# Antibody variants against zebrafish laminin gamma-1

The target was a segment of zebrafish laminin subunit gamma-1, a component of basement membranes. The modelled binding site consisted mostly of loops, where acidic and basic side chains mingled with a few aromatic rings.

Target sequence: RDDEGWKGKQRDDSSVPVQWSPSSGEISLISEDYFPIYFVAPDKFLHNQLLSYGQNLTLNFRIQRHDARLSAEDVVLEGSGLRVAVPLIAQGNSYPGEETQTFVFRLHDTTDYPWRPTIKHADFQKLLYNLTSIMIRGTYSAQSAGYLDNVSLVTARRGPGTPARWVEK

Starting antibody Fv: VH: QVQLQESGPGLVKPSETLSLTCTVSGFSLTEYYVHWIRQPPGKGLEWIGMIYHAGSTNYNPSLKSRVTISKDTSKNQVSLKLSSVTAADTAVYYCARHYPYWGYFDYWGQGTTVTVSS VL: DIVMTQSPDSLAVSLGERATINCKSSQSVSDDVAWYQQKPGQPPKLLINDASTRFTGVPDRFSGSGYGTDFTLTISSLQAEDVAVYYCQQYYERPHTFGQGTKLEIK

Predicted structure:
Amino acid sequence: RDDEGWKGKQRDDSSVPVQWSPSSGEISLISEDYFPIYFVAPDKFLHNQLLSYGQNLTLNFRIQRHDARLSAEDVVLEGSGLRVAVPLIAQGNSYPGEETQTFVFRLHDTTDYPWRPTIKHADFQKLLYNLTSIMIRGTYSAQSAGYLDNVSLVTARRGPGTPARWVEK
Amino acid sequence: QVQLQESGPGLVKPSETLSLTCTVSGFSLTEYYVHWIRQPPGKGLEWIGMIYHAGSTNYNPSLKSRVTISKDTSKNQVSLKLSSVTAADTAVYYCARHYPYWGYFDYWGQGTTVTVSS
Amino acid sequence: DIVMTQSPDSLAVSLGERATINCKSSQSVSDDVAWYQQKPGQPPKLLINDASTRFTGVPDRFSGSGYGTDFTLTISSLQAEDVAVYYCQQYYERPHTFGQGTKLEIK
């Protein structure tokens, strides 16, 4: 039961069980058809994540089959009534395969393959200030599975050499 | 060489059951799904439903209570039954193929006209 | 159910001219849109999948574009054999739904 609070959902909001593998530490989603099923992040990744603006969302992912159908909405963020999405291969990520890969998505509106729809800097920050949903698509083909691990939301750090703009008030 | 052919009675009485068969060739029902779609005269297209490889089904909610789709893989056939028909069920009925990884229909049958009249 | 609304309902275009058909969905369907051509007495034929990808054997005068809610089918130089009814279809979620159709005629 150590799915860490991750849930599985289809686009119509119907629930799908998330599977846990004790031996690999992965969670997985299993599909029967082409309709995508999303991993939905638990509360610890949500709410005020403004410190992650300009930083990375990272994840380890693999699929059971090599003929995945990607979409424009493989990773979805919602917050403050705003919604943005990207394909899994956005921002230079490789196509998913049967071997685990690390995927990196910069939380910034000016990257080479920007989040869609295009929104202003201020609106992206507003989205992260009240982040209400992170969805990572788990299934990319019929009769197949997707495996997720090591989701990390990187935050800006304060330390020596940090520009003065990292002010405490 | 991919072909789908619908067959069945062209005339069905109200309150009876419409029964159609789609016979396929040039592909395997173990690798592709077959859907039923209908088109009333002079109107647009309405998706009816489909059957998965393991036998589970997915039906348009508007028709779900009256629809049964089944298959016989050894005969290359997918069947449609629609119970309690009315004049509103008069249409051309098509079967169409979709590859399991994509939700669009690449090949369609010729269609068979079903008229519901007393 | 996602409603697909086409415009115009009918269109008359001169041979060799550009024809444009629009399809709008009641909610975002990403790029999960297909376009079909249906000639009288024939079944629909697939033209475009994933909003912009031409299906095998479809002439390159046919092109599609769009993302989200607004989609367009374009015939760059109309031919006589292009007279048909054209349908868009979403496959973003169940049930699959089609637009009401656009009848294309020669002016």

Numbering runs sequentially along each chain, and antibody residues are marked VH or VL. Each step altered the best design so far, called the reference. All structures, and every verdict on whether a change helped, were computed rather than measured.

## Step 1: VL D32W

VL D32W ranked worse than the starting design. It replaced a small acidic side chain in CDR-L1 with a bulky aromatic one. Neither design could be placed reliably on the target, so contacts could not explain the result.

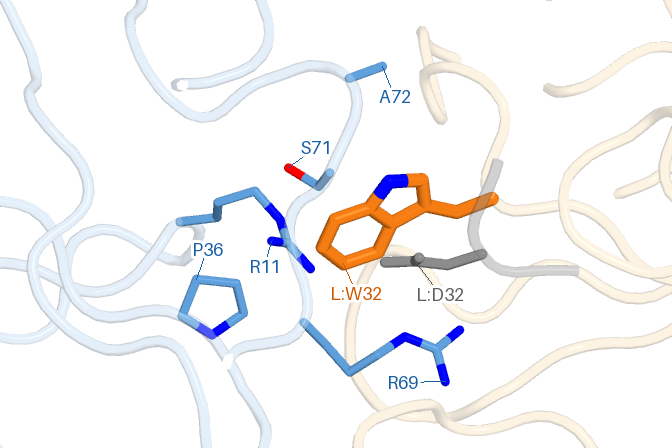
VL D32W near target Arg11, Arg69 and Ser71, with the old side chain in gray, the new one in orange and target residues in blue. The close-ups each come from a single predicted structure, whose polar contacts are dashed; a bond that most other predictions lack is treated as absent in the text.

## Step 2: VL D32Q

With VL D32Q, the modelled interaction got weaker. Glutamine reaches one carbon farther than aspartate but carries no charge. The binding geometry remained uncertain, and the starting design stayed the reference.

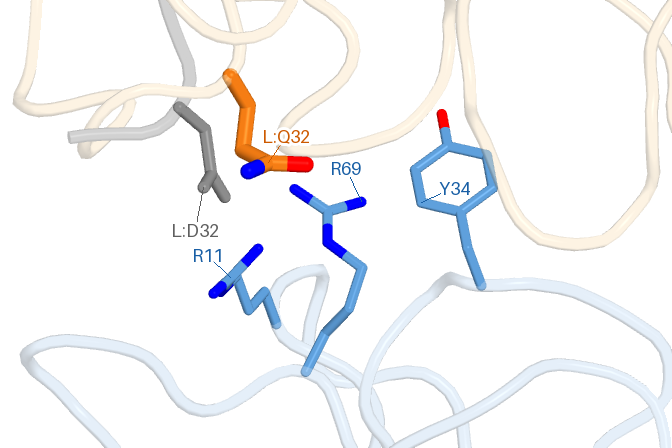
VL D32Q with target Arg11, Tyr34 and Arg69.

## Step 3: VH H53Q

The VH H53Q variant was expected to be a weaker binder. It traded a histidine ring in CDR-H2 for a flexible amide, but with no dependable arrangement before or after, the cause was unclear. Histidine was retained.

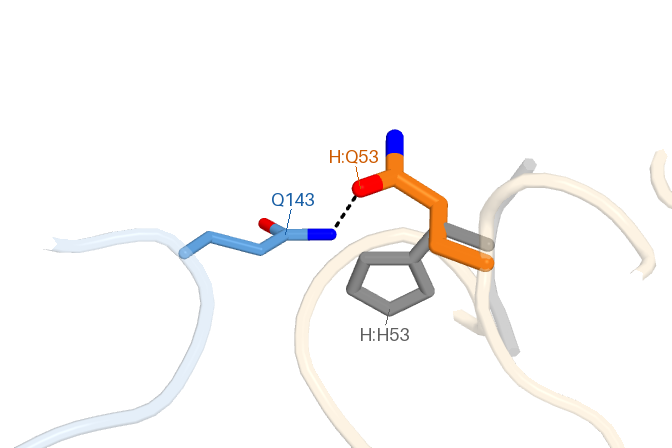
VH H53Q beside target Gln143.

## Step 4: VL D32E

VL D32E ranked far better and became the reference. With aspartate, the antibody's placement had been unresolved, whereas VL Glu32 formed a salt bridge with target Arg11.

Aspartate offered the negative charge with less reach, glutamine similar reach without the charge, and tryptophan uncharged bulk. Together, the variants suggested that this position needed both length and charge to engage the arginine.

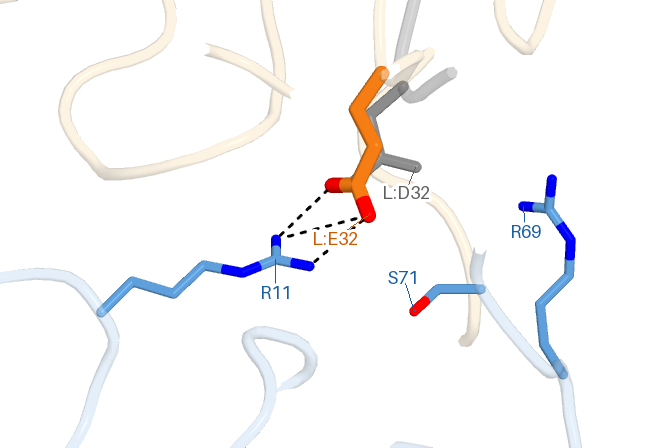
VL D32E with target Arg11, Arg69 and Ser71.

## Step 5: VL S30Y and VL H96D

Combining VL S30Y with VL H96D made the modelled interaction far weaker. In the reference, VL Ser30 of CDR-L1 rested against target Glu73, while VL His96 of CDR-L3 hydrogen-bonded to target Tyr34 and lay against both that ring and target Phe35.

The variant had no trustworthy binding geometry. Tyrosine may have crowded its surroundings, or aspartate may have put a charge where the aromatic rings could not accommodate it. The two effects could not be separated, and both changes were dropped.

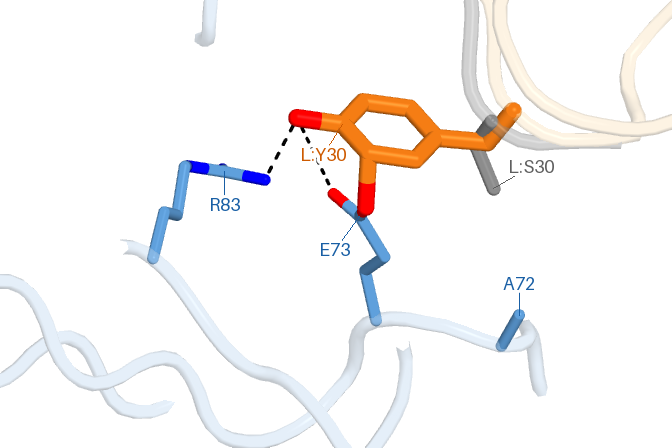
VL S30Y with target Ala72, Glu73 and Arg83.

## Step 6: VH A54S and VL E93K

The pair VH A54S and VL E93K ranked better, and both were carried forward. In CDR-H2, VH Ala54 had only grazed target Glu32. Serine, whose hydroxyl is a good partner for a carboxylate, hydrogen-bonded to it.

In CDR-L3, VL Glu93 had made marginal contact with target Arg11, Asp12 and Phe35, whereas lysine packed against that arginine. VL Tyr92 also gained contact with target Glu73. The new hydrogen bond and the closer packing could each have helped, but neither change was tested alone.

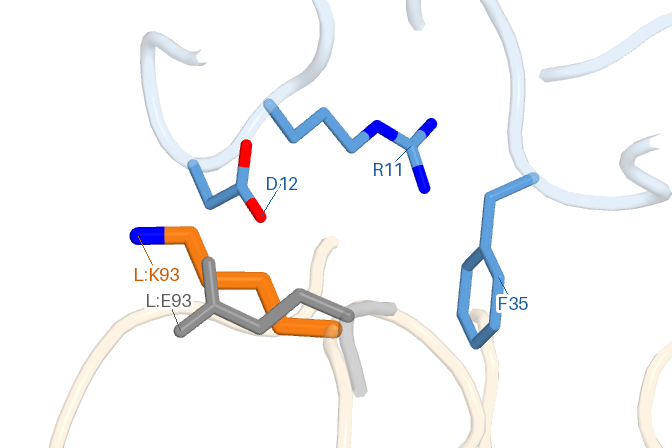
VL E93K with target Arg11, Asp12 and Phe35.

## Step 7: VH Y33H

VH Y33H was expected to give a far weaker binder and was set aside. VH Tyr33, in CDR-H1, had hydrogen-bonded to the backbone of target Glu32 and leaned on target Tyr34 and Ala142. With histidine, the complex could no longer be modelled with confidence. The smaller ring probably could not reproduce tyrosine's combination of reach and packing surface.

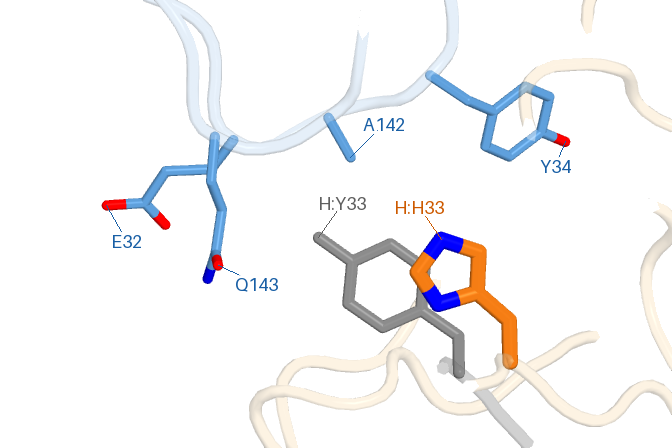
VH Y33H among target Glu32, Tyr34 and Ala142.

## Step 8: VL K93R

After VL K93R, the design ranked far worse. Lysine had simply packed against target Arg11. Arginine kept that contact and added a hydrogen bond to the same residue's backbone, packing against target Asp12 and a salt bridge with target Asp13. VH His53 and Tyr101 gained hydrogen bonds too.

However, VH Tyr33, His35 and Met50 all lost their packing against target Tyr34. The new polar contacts may have drawn the antibody away from a more valuable fit around that ring. Lysine stayed.

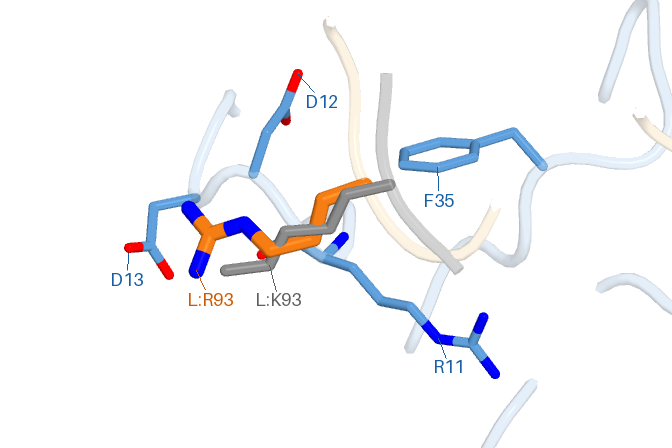
VL K93R with target Arg11, Asp12 and Asp13.

## Step 9: VH H98M

VH H98M left the modelled interaction about the same, and the reference stood. At this CDR-H3 position, methionine lay against target Tyr34 just as histidine had.

Elsewhere, gains and losses appeared to cancel. For example, VH Tyr99 replaced VH Tyr101 as a hydrogen-bond partner of target Asp67, and VH His53 gained a bond to target Gln143. Meanwhile, VH Tyr33 lost its bond to target Glu32 and its packing against target Tyr34.

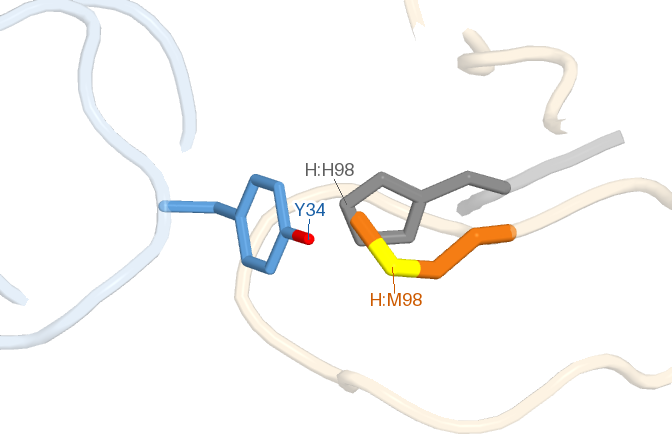
VH H98M beside target Tyr34.

## Step 10: VL D31M

The ranking hardly moved with VL D31M, which was not kept. Aspartate and methionine both merely brushed target Ala72, suggesting that this CDR-L1 position contributed little directly. VH Tyr101 picked up contacts with target Arg65, while VL Tyr67 lost a hydrogen bond to target Glu73.

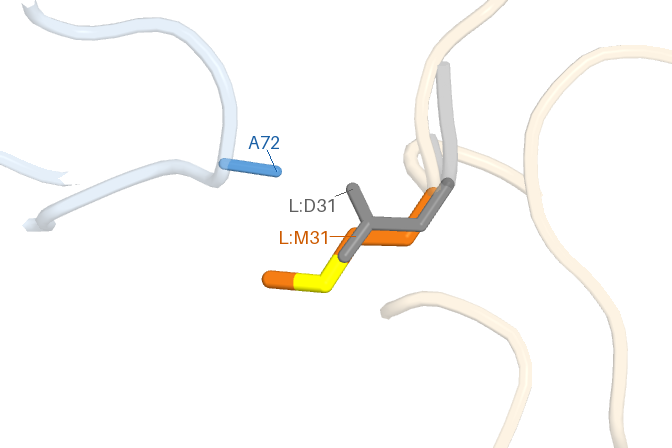
VL D31M beside target Ala72.

## Step 11: VH H98L

With VH H98L, the modelled interaction got stronger, and this variant became the reference. Leucine preserved histidine's packing against target Tyr34, and VH Trp102 gained contact with target Arg137.

A nonpolar side chain suits an aromatic neighbour, but methionine is also nonpolar and had brought no gain. Leucine's branched, less flexible shape may have fitted the space better or helped position the rest of CDR-H3.

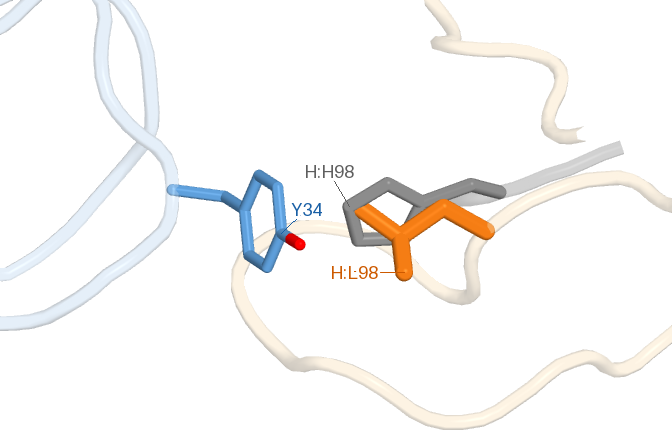
VH H98L beside target Tyr34.

## Step 12: VL K93I

VL K93I ranked about level with the reference, so lysine was retained. Isoleucine kept the packing against target Arg11 and extended it to target Asp12. VH Trp102 exchanged target Ser71 and Arg137 for target Leu70, and VH Tyr104 lost its hydrogen bond to target Arg69. A positive charge thus seemed unnecessary at VL position 93, where a hydrocarbon surface served about as well.

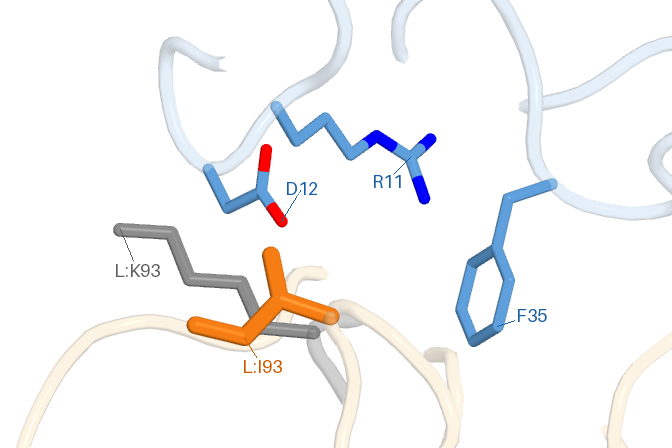
VL K93I with target Arg11, Asp12 and Phe35.

## Step 13: VH Y33K and VL D50Y

The variant carrying VH Y33K and VL D50Y was expected to be a far weaker binder and was discarded. Lysine replaced the hydrogen bond and ring packing of VH Tyr33 with only a glancing contact to target Glu32. In CDR-L2, VL Asp50 had formed a salt bridge with target Arg69, whereas tyrosine just skimmed target Leu70.

Despite some new CDR-H3 contacts, VH His35, Met50 and Tyr52 also lost their packing against target Tyr34. Either change, or both, could have caused the drop.

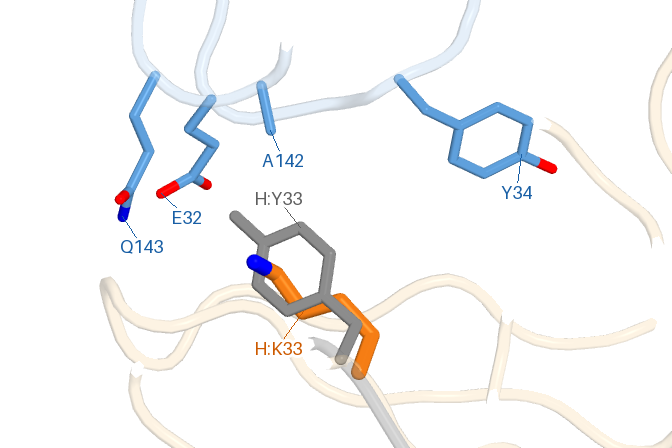
VH Y33K among target Glu32, Tyr34 and Ala142.

## Step 14: VH Y33N

VH Y33N ranked far worse, leaving the reference unchanged. Tyrosine had engaged both the backbone of target Glu32 and the neighbouring target Tyr34, but with asparagine no reliable complex emerged. As with histidine, the ability to hydrogen-bond was apparently not enough in a shorter side chain.

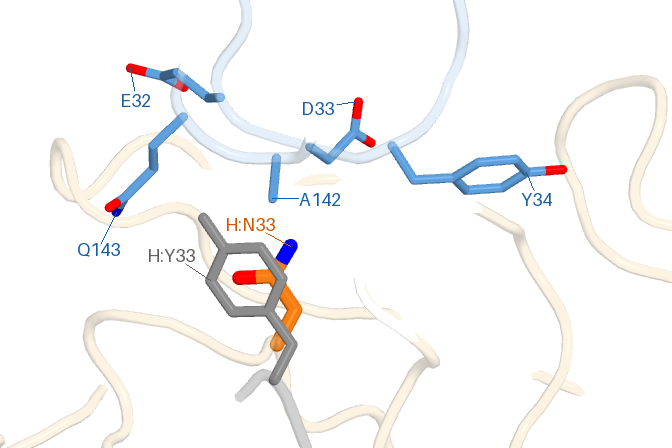
VH Y33N among target Glu32, Asp33 and Tyr34.

## The design with VH A54S, VH H98L, VL D32E and VL E93K

The best design overall came from step 11. It ranked far better than the start, and its interface was predicted with confidence.

Final sequence: VH: QVQLQESGPGLVKPSETLSLTCTVSGFSLTEYYVHWIRQPPGKGLEWIGMIYHSGSTNYNPSLKSRVTISKDTSKNQVSLKLSSVTAADTAVYYCARLYPYWGYFDYWGQGTTVTVSS VL: DIVMTQSPDSLAVSLGERATINCKSSQSVSDEVAWYQQKPGQPPKLLINDASTRFTGVPDRFSGSGYGTDFTLTISSLQAEDVAVYYCQQYYKRPHTFGQGTKLEIK

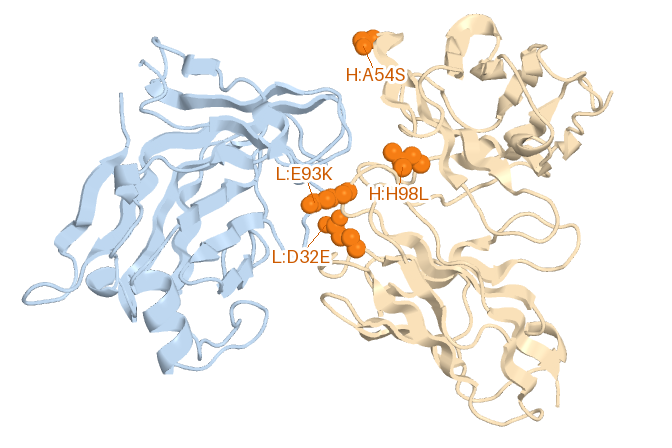
The whole final complex, with the target in pale blue, the antibody in pale orange and side chains that differ from the start as orange spheres.

## What this target wants from a binder

The predictions favored a close fit around target Tyr34, supplied by VH Tyr33, His35, Met50, Tyr52 and Leu98 together with VL His96. Tyrosine was the best residue tried at VH position 33, as was branched, nonpolar leucine at VH position 98.

Around that core, they favored matched charges: VL Glu32 with target Arg11, VL Asp50 with target Arg69, and VL Arg94 with target Asp33, although only the first was tested by itself. The aromatic VH Tyr101, Trp102 and Tyr104 also lay against target Arg69. Small, polar VH Ser54 hydrogen-bonded to target Glu32, and VL Tyr92 to target Glu73 and Arg83. At VL position 93, either lysine or isoleucine provided suitable packing.

The predictions argued against smaller side chains at VH position 33, short or neutral ones at VL position 32, and arginine at VL position 93. Extra polar contacts did not improve the ranking when they came with lost packing around target Tyr34.